Q: The target is 4-coumarate–CoA ligase from flowering plants: MASHGDIGYVDVDDEVFIVDRMKELIKYKGFQVAPAELEALLISHPSIVDAAVISQKDEVAGEVPIAFVVRSDLKLNEVVVKEFISKQVVYYKRLHKVYFVDVIPRSSAGKIIRKDLRARLANSIA
The starting design is a 77-residue minibinder: DVAQLRYLLRRLLRKVRGMSPEQRSAQMKVYIAYFLRRYPDIDPQEMFRAFASLSSDPEIRAQFERVLRELAREQRQ

The two are predicted to dock like this:
Amino acid sequence: MASHGDIGYVDVDDEVFIVDRMKELIKYKGFQVAPAELEALLISHPSIVDAAVISQKDEVAGEVPIAFVVRSDLKLNEVVVKEFISKQVVYYKRLHKVYFVDVIPRSSAGKIIRKDLRARLANSIA
Amino acid sequence: DVAQLRYLLRRLLRKVRGMSPEQRSAQMKVYIAYFLRRYPDIDPQEMFRAFASLSSDPEIRAQFERVLRELAREQRQ
């Protein structure tokens, strides 16, 4: 069997994936910021092993992008990460805050469990 | 747990694609050091077998093994 049956329902999975990404869009002063774009840029840094980006509510902007970063070099700090992103994106996509964590919570399929990150963020604000 | 390790090993493979041997070695040290800290009970041979199952390039596999052995030896203290 080279290709038997109906295995080509990838579009359904892609459509679900796209809807989830739209729900995760960050609305900074009316501009839309995609976490996946920032995550891909972050992971390209040689001292970043893994990364996740979520929204945080902000009284002025509505929402701001927040990064959680697994770093390999403890000398990597928030200023360096913010500068790395700022050189590659327009101003409204810049990171508001960077938290360093030991692990990004992921499902067995590798999907970021953003609910856990939002809970962690909510606890740290209090 | 093994699935999350394989995901990150795939990430490493994508990241080192097209790098020089020197750049690859540096990135492997970064990821392997992280793996050993994150998964302190993992058998280094199990980690290597997982990596080898993902890469068909014998040079990359040998390089990963060398870096892994060096870092695992340092951690045994």
């Amino acid at each position: 069997m080279a290709s038997h049956g109906d295995i080509g329902y990838v579009d359904v999975d892609d459509e679900v994936f796209i809807v989830d990404r739209m729900k995760e869009l960050i609305k900074y002063k009316g501009f839309q910021v995609a976490p996946a774009e920032l995550e891909a840029l972050l992971i390209s840094h040689p001292s970043i092993v893994d990364a996740a980006v979520i929204s945080q509510k902000d009284e002025v902007a509505g929402e701001v992008p927040i990064a959680f970063v697994v770093r390999s070099d403890l000398k990597l700090n928030e200023v360096v990460v913010k500068e790395f992103i700022s050189k590659q994106v327009v101003y409204y996509k810049r990171l508001h805050k960077v938290y360093f964590v030991d692990v990004i919570p992921r499902s067995s399929a590798g999907k970021i469990i953003r609910k856990d990150l939002r809970a962690r963020l909510a606890n740290s604000i209090a | 747990d093994v699935a999350q390790l394989r995901y990150l090993l795939r990430r490493l493979l994508r990241k080192v694609r097209g790098m020089s041997p020197e750049q690859r070695s540096a990135q492997m040290k970064v990821y392997i050091a992280y793996f050993l800290r994150r998964y302190p009970d993992i058998d280094p041979q199990e980690m290597f077998r997982a990596f080898a199952s993902l890469s068909s390039d014998p040079e990359i596999r040998a390089q990963f093994e060398r870096v892994l052995r060096e870092l695992a030896r340092e951690q045994r203290q």
Where do they meet?

A: The binder's first two helices cover target residues Ile43 to Asp50, Val70 to Leu74 and Asp102 to Gly110. All structures and binding outcomes here are computed, with no measurement to confirm them.

Q: Would L8Y/R11W tighten or loosen the grip?

A: In helix 1, binder Leu8 rests against target Asp50, and binder Arg11 against target Ile43, near the like-charged Arg106. The predicted grip loosens greatly. No reliable pose emerges; two bulky rings may crowd the site.

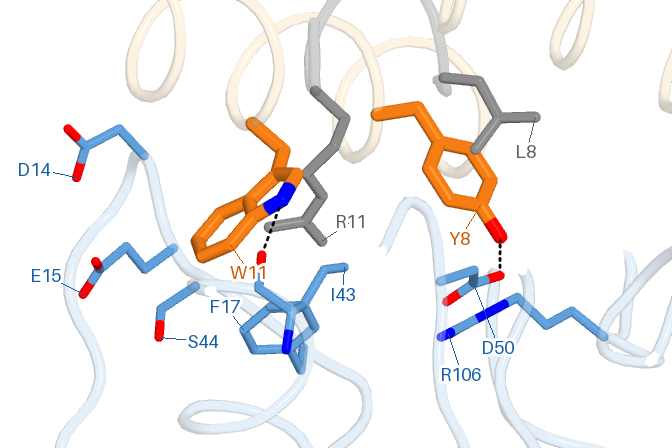
L8Y/R11W near target Ile43, Asp50 and Arg106, with old side chains gray, new ones orange and target residues blue. Each close-up shows one of several predicted models, with close polar atoms joined by dashes; only those that persist from model to model count as bonds in the text.

Q: Back at the start, what happens with Y34V?

A: Binder Tyr34, in helix 2, lies against target Val49 and Val70 and hydrogen-bonds to Asp102's backbone. Predicted binding drops sharply, leaving the pose uncertain. Valine probably lacks the necessary reach.

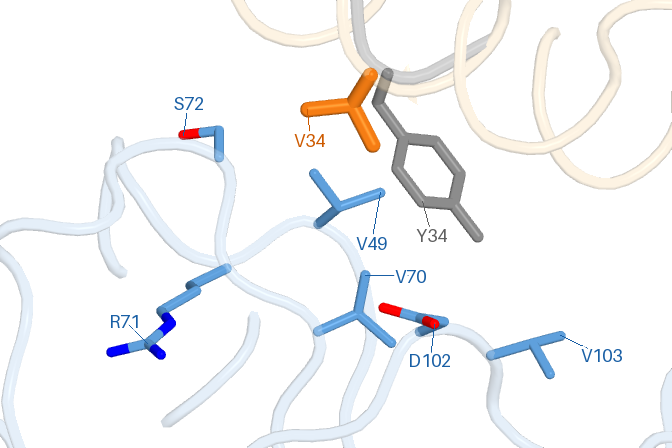
Y34V overlaid on the earlier pose, near target Val49, Val70 and Asp102.

Q: Does Q4D/Y7D weaken or strengthen the association?

A: In helix 1, Gln4 bonds to target Arg106's backbone, while Tyr7 bonds to that arginine and touches target Gly110. The modelled association is far weaker, with no dependable pose. Short aspartates may miss those contacts despite complementing arginine's charge.

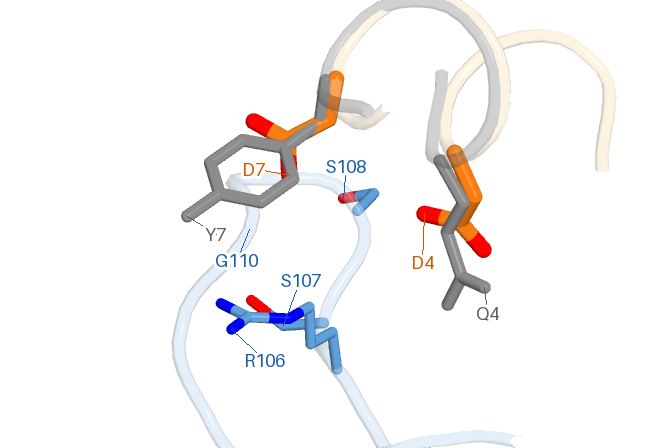
Q4D/Y7D overlaid on the earlier pose, near target Arg106 and Gly110.

Q: How would affinity compare with Y7R/Q27L?

A: Binder Tyr7 holds target Arg106, and Gln27, in helix 2, bonds to target Pro46's backbone. Expected affinity is much lower. The pose is unresolved, but the arginines could repel, and leucine's side chain cannot hydrogen-bond.

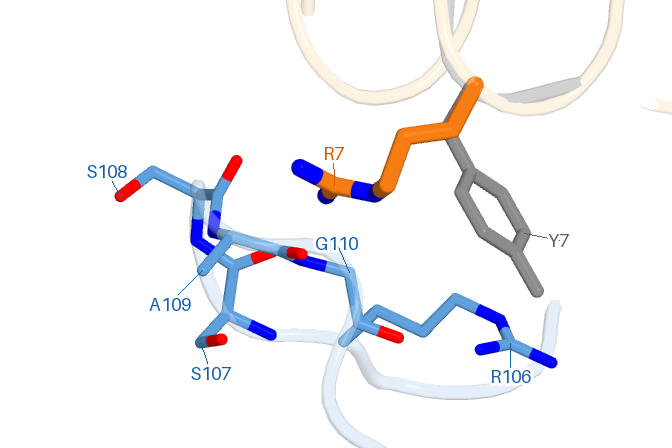
Y7R overlaid on the earlier pose, near target Arg106 and Gly110.

Q: Up, down or flat after L8H?

A: Binder Leu8 sits against target Asp50. Predicted binding goes down, without a clear pose. Polar histidine may fit less well than leucine.

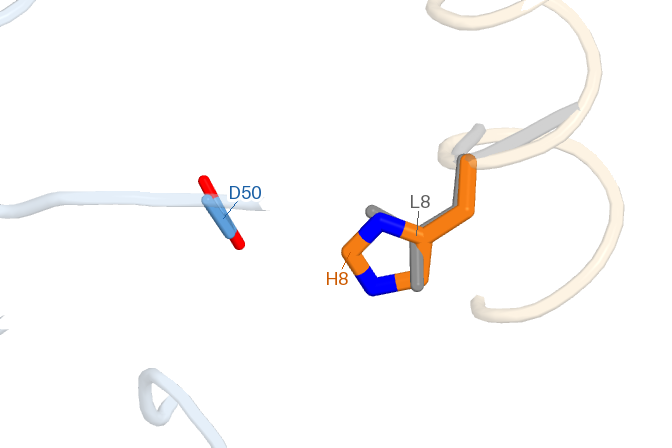
L8H overlaid on the earlier pose, beside target Asp50.

Q: Would K15E/R38K tighten or loosen the hold?

A: Lys15, in helix 1, bonds to the backbones of target Ile43, His45 and Ile48; Arg38, in helix 2, grazes target Asp102 and Val103. The computed hold is far looser, its geometry uncertain. Glutamate cannot donate hydrogen bonds to backbone carbonyls, which may contribute.

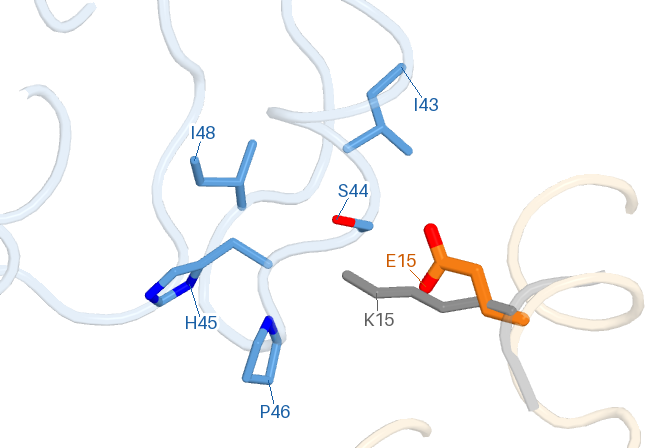
K15E overlaid on the earlier pose, near target Ile43, His45 and Ile48.

Q: What does A3P/V30W do?

A: Ala3, in helix 1, brushes target Ser108; Val30, in helix 2, meets target Ser72. Predicted binding decreases, and no pose is trustworthy. Proline could disturb the helix, or tryptophan could be oversized.

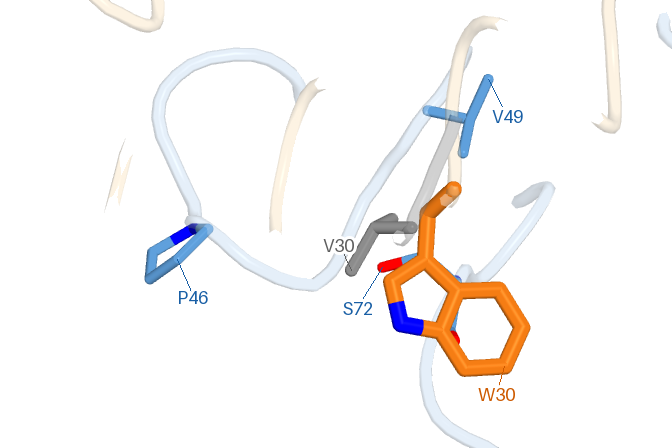
V30W near target Pro46, Val49 and Ser72.

Q: Does Q4Y/F48A weaken or strengthen binding?

A: Binder Gln4 bonds to target Arg106's backbone; Phe48, in helix 3, makes no lasting contact. Predicted binding strengthens greatly, making this the best design so far. Binder Tyr4 bonds to target Asp50 and Ile104's backbone and lies against Val103. Binder Arg11 gains a backbone bond, while Lys15 and Gln27 lose some. Tyrosine's ring and hydroxyl plausibly help, though F48A may contribute.

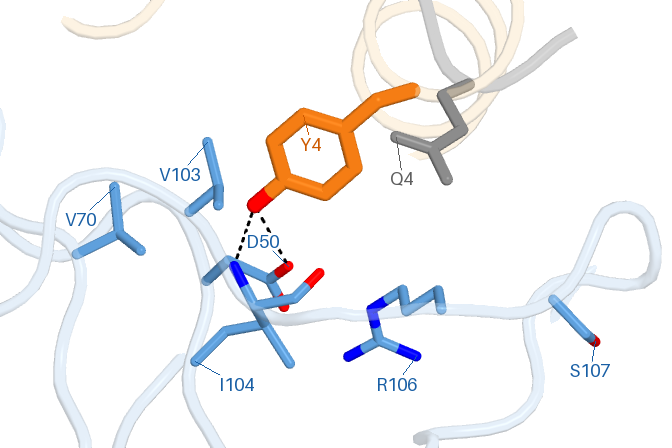
Q4Y near target Asp50, Val103 and Ile104.

Q: Imagine adding only D1S/V16M to that. How would affinity compare?

A: Neither the binder's terminal Asp1 nor Val16, in helix 1, steadily touches the target. Modelled affinity is higher, so both changes stay. The replacements make no steady contact either, but binder Lys15 and Gln27 regain their backbone bonds as helix 2 loses some packing. The contacts offer no direct explanation.

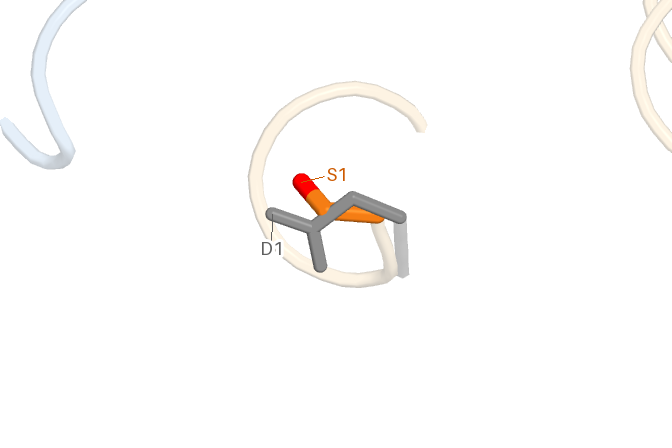
D1S, with no target residue close enough to draw.

Q: Up, down or flat after R38A?

A: Binder Arg38 only skims target Asp102 and Val103. Predicted binding goes far down. Alanine still brushes Val103, but the pose shifts and binder Tyr7 releases target Arg106. Arginine may help orient the binder.

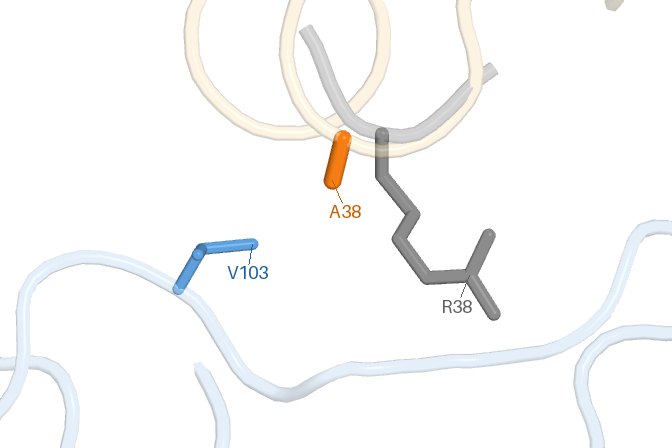
R38A near target Val103, with the old binder overlaid on the new pose.

Q: Would R38I tighten or loosen the grip?

A: It replaces the same lightly touching arginine, and the modelled grip loosens greatly. Isoleucine finds no steady contact, the binder shifts, and its Leu8 and Arg11 lose target Val49. Arginine's charge near target Asp102 may matter.

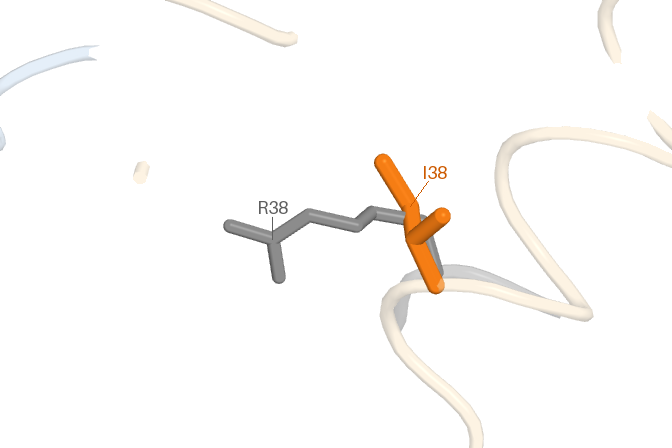
R38I, with the old binder overlaid on the new pose and no target residue nearby.

Q: What happens with V30A?

A: Binder Val30 leans on target Ser72. Predicted binding increases, giving a new best design so far. Alanine just grazes target Pro46 and Ser72, while binder Arg37 regains contact with target Leu74. A smaller side chain probably lets helix 2 settle.

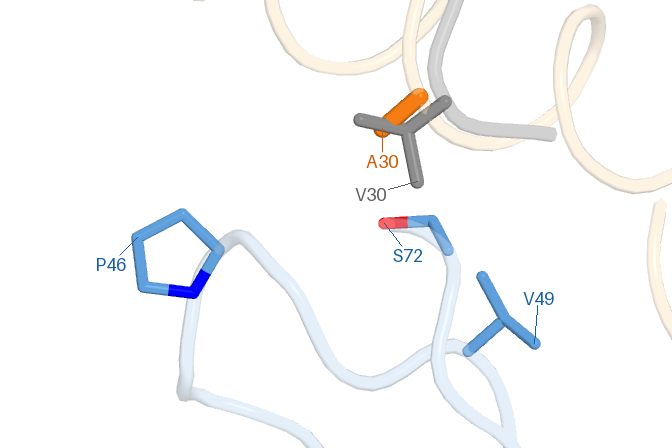
V30A near target Pro46, Val49 and Ser72.

Q: Does Y4Q/Q27E weaken or strengthen the association?

A: Binder Tyr4 engages target Asp50, Val103 and Ile104; binder Gln27 bonds to target Pro46's backbone. The computed association weakens greatly. In a shifted pose, binder Gln4 bonds to the backbones of target Arg106 and Ser107. Glutamate loses the Pro46 bond, presumably for lack of a donor.

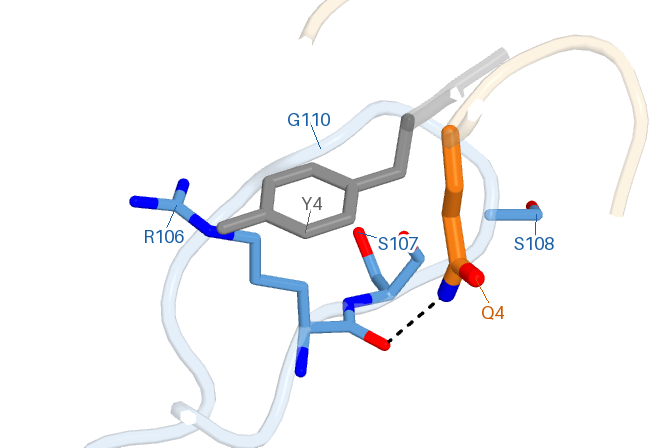
Y4Q near target Arg106 and Ser107, with the old binder overlaid on the new pose.

Q: How would K15R/A30P compare with the best design so far?

A: Binder Lys15 bonds to target Ile43, His45 and Ile48; binder Ala30 skims target Pro46 and Ser72. Expected affinity is lower. Arginine keeps only the Ile43 bond, proline touches lightly, and binder Gln27 and Tyr31 lose their backbone bonds. Arginine may fit poorly, or proline may distort helix 2.

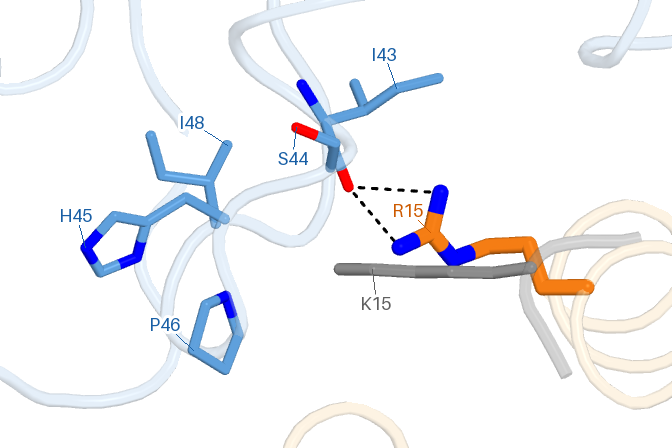
K15R near target Ile43, His45 and Ile48.

Q: Up, down or flat after K15A/Y31W?

A: Binder Lys15 makes those same bonds; Tyr31, in helix 2, rests on target Val49 and bonds to its backbone. Predicted binding falls steeply, with no settled pose. Losing the amine, the hydroxyl or both could explain it.

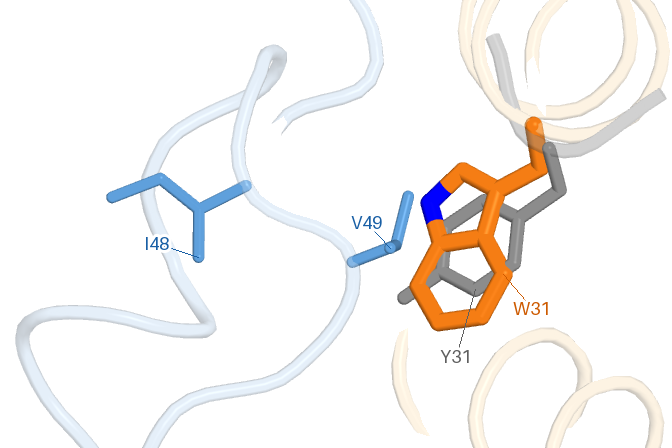
Y31W overlaid on the earlier pose, near target Ile48 and Val49.

Q: Would Y34M tighten or loosen the hold?

A: Binder Tyr34 now covers target Val49, Val70 and Ser72 and bonds to Asp102's backbone. The predicted hold is far looser. Methionine retains only Val49, and binder Arg37 loses target Arg71 and Leu74. As with valine, hydrophobicity alone seems insufficient.

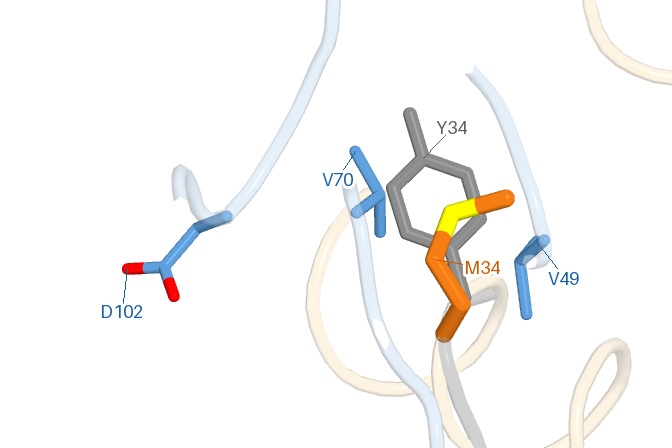
Y34M near target Val49, Val70 and Asp102, with the old binder overlaid on the new pose.

Q: What does R17K/R38M do?

A: Arg17, in a binder loop, has no steady contact; binder Arg38 now rests on target Val103. Computed binding decreases sharply. Lysine stays clear and methionine keeps Val103, but the pose shifts, costing binder Tyr4 and Tyr7 some earlier contacts. Packing at position 38 again seems no substitute for arginine, though R17K could contribute.

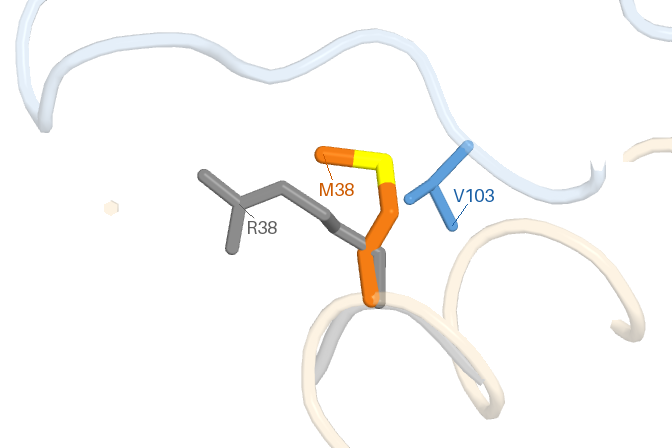
R38M near target Val103, with the old binder overlaid on the new pose.

Q: Does Y4F/Y7T weaken or strengthen binding?

A: Binder Tyr4 bonds to target Asp50 and Ile104, and binder Tyr7 to target Arg106. Predicted binding weakens. In a different pose, phenylalanine meets target Ala109 and Gly110, and threonine has no steady partner. The tyrosines' hydrogen bonds probably help position helix 1.

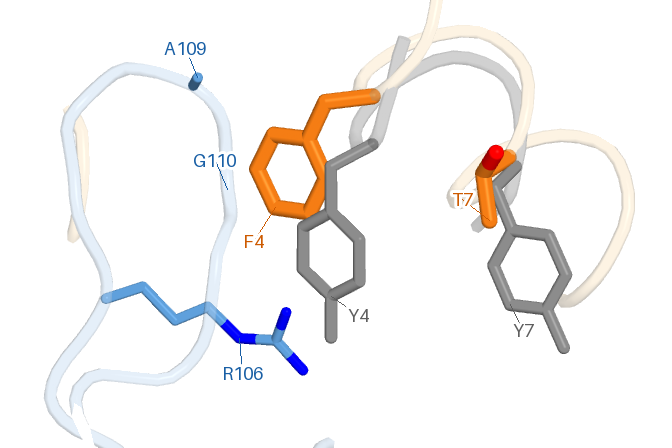
Y4F/Y7T near target Arg106, Ala109 and Gly110, with the old binder overlaid on the new pose.

Q: Which design is best overall?

A: The one carrying D1S/Q4Y/V16M/V30A/F48A, predicted to bind far better than the start through a confidently modelled interface: SVAYLRYLLRRLLRKMRGMSPEQRSAQMKAYIAYFLRRYPDIDPQEMARAFASLSSDPEIRAQFERVLRELAREQRQ

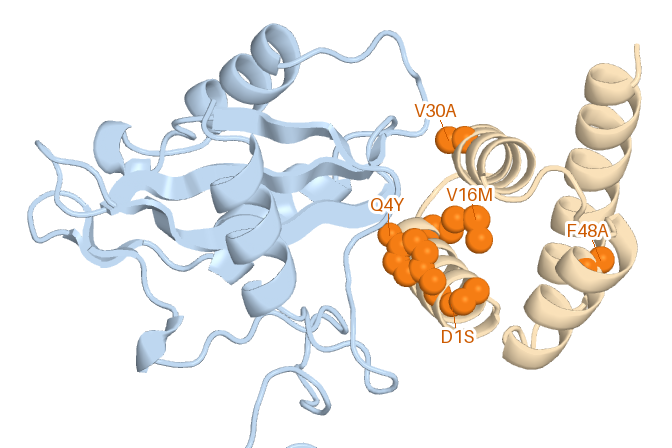
The final complex, with the target pale blue, the binder pale orange and changed side chains as orange spheres.

Q: What does this target want from a binder?

A: The predictions favor side chains that both pack and hydrogen-bond, often to the target's backbone. Binder tyrosines do this at position 4 with target Asp50 and Ile104, at 7 with Arg106, at 31 with Val49, and at 34 with Val49, Val70 and Asp102. Binder Lys15 and Gln27 supply donors to the backbone around target Pro46. Binder Arg11 forms a salt bridge with target Asp50, and binder Arg37 bonds to the backbones of target Arg71 and Ser72.

Single changes support the binder's Leu8, Tyr34, Arg38 and small Ala30; the other preferences rest on combined changes or modelled contacts. The predictions argue against purely hydrophobic replacements at 34 or 38 and, less certainly, against acids replacing the donors, prolines within helices, and bulky rings at 8, 11 or 30.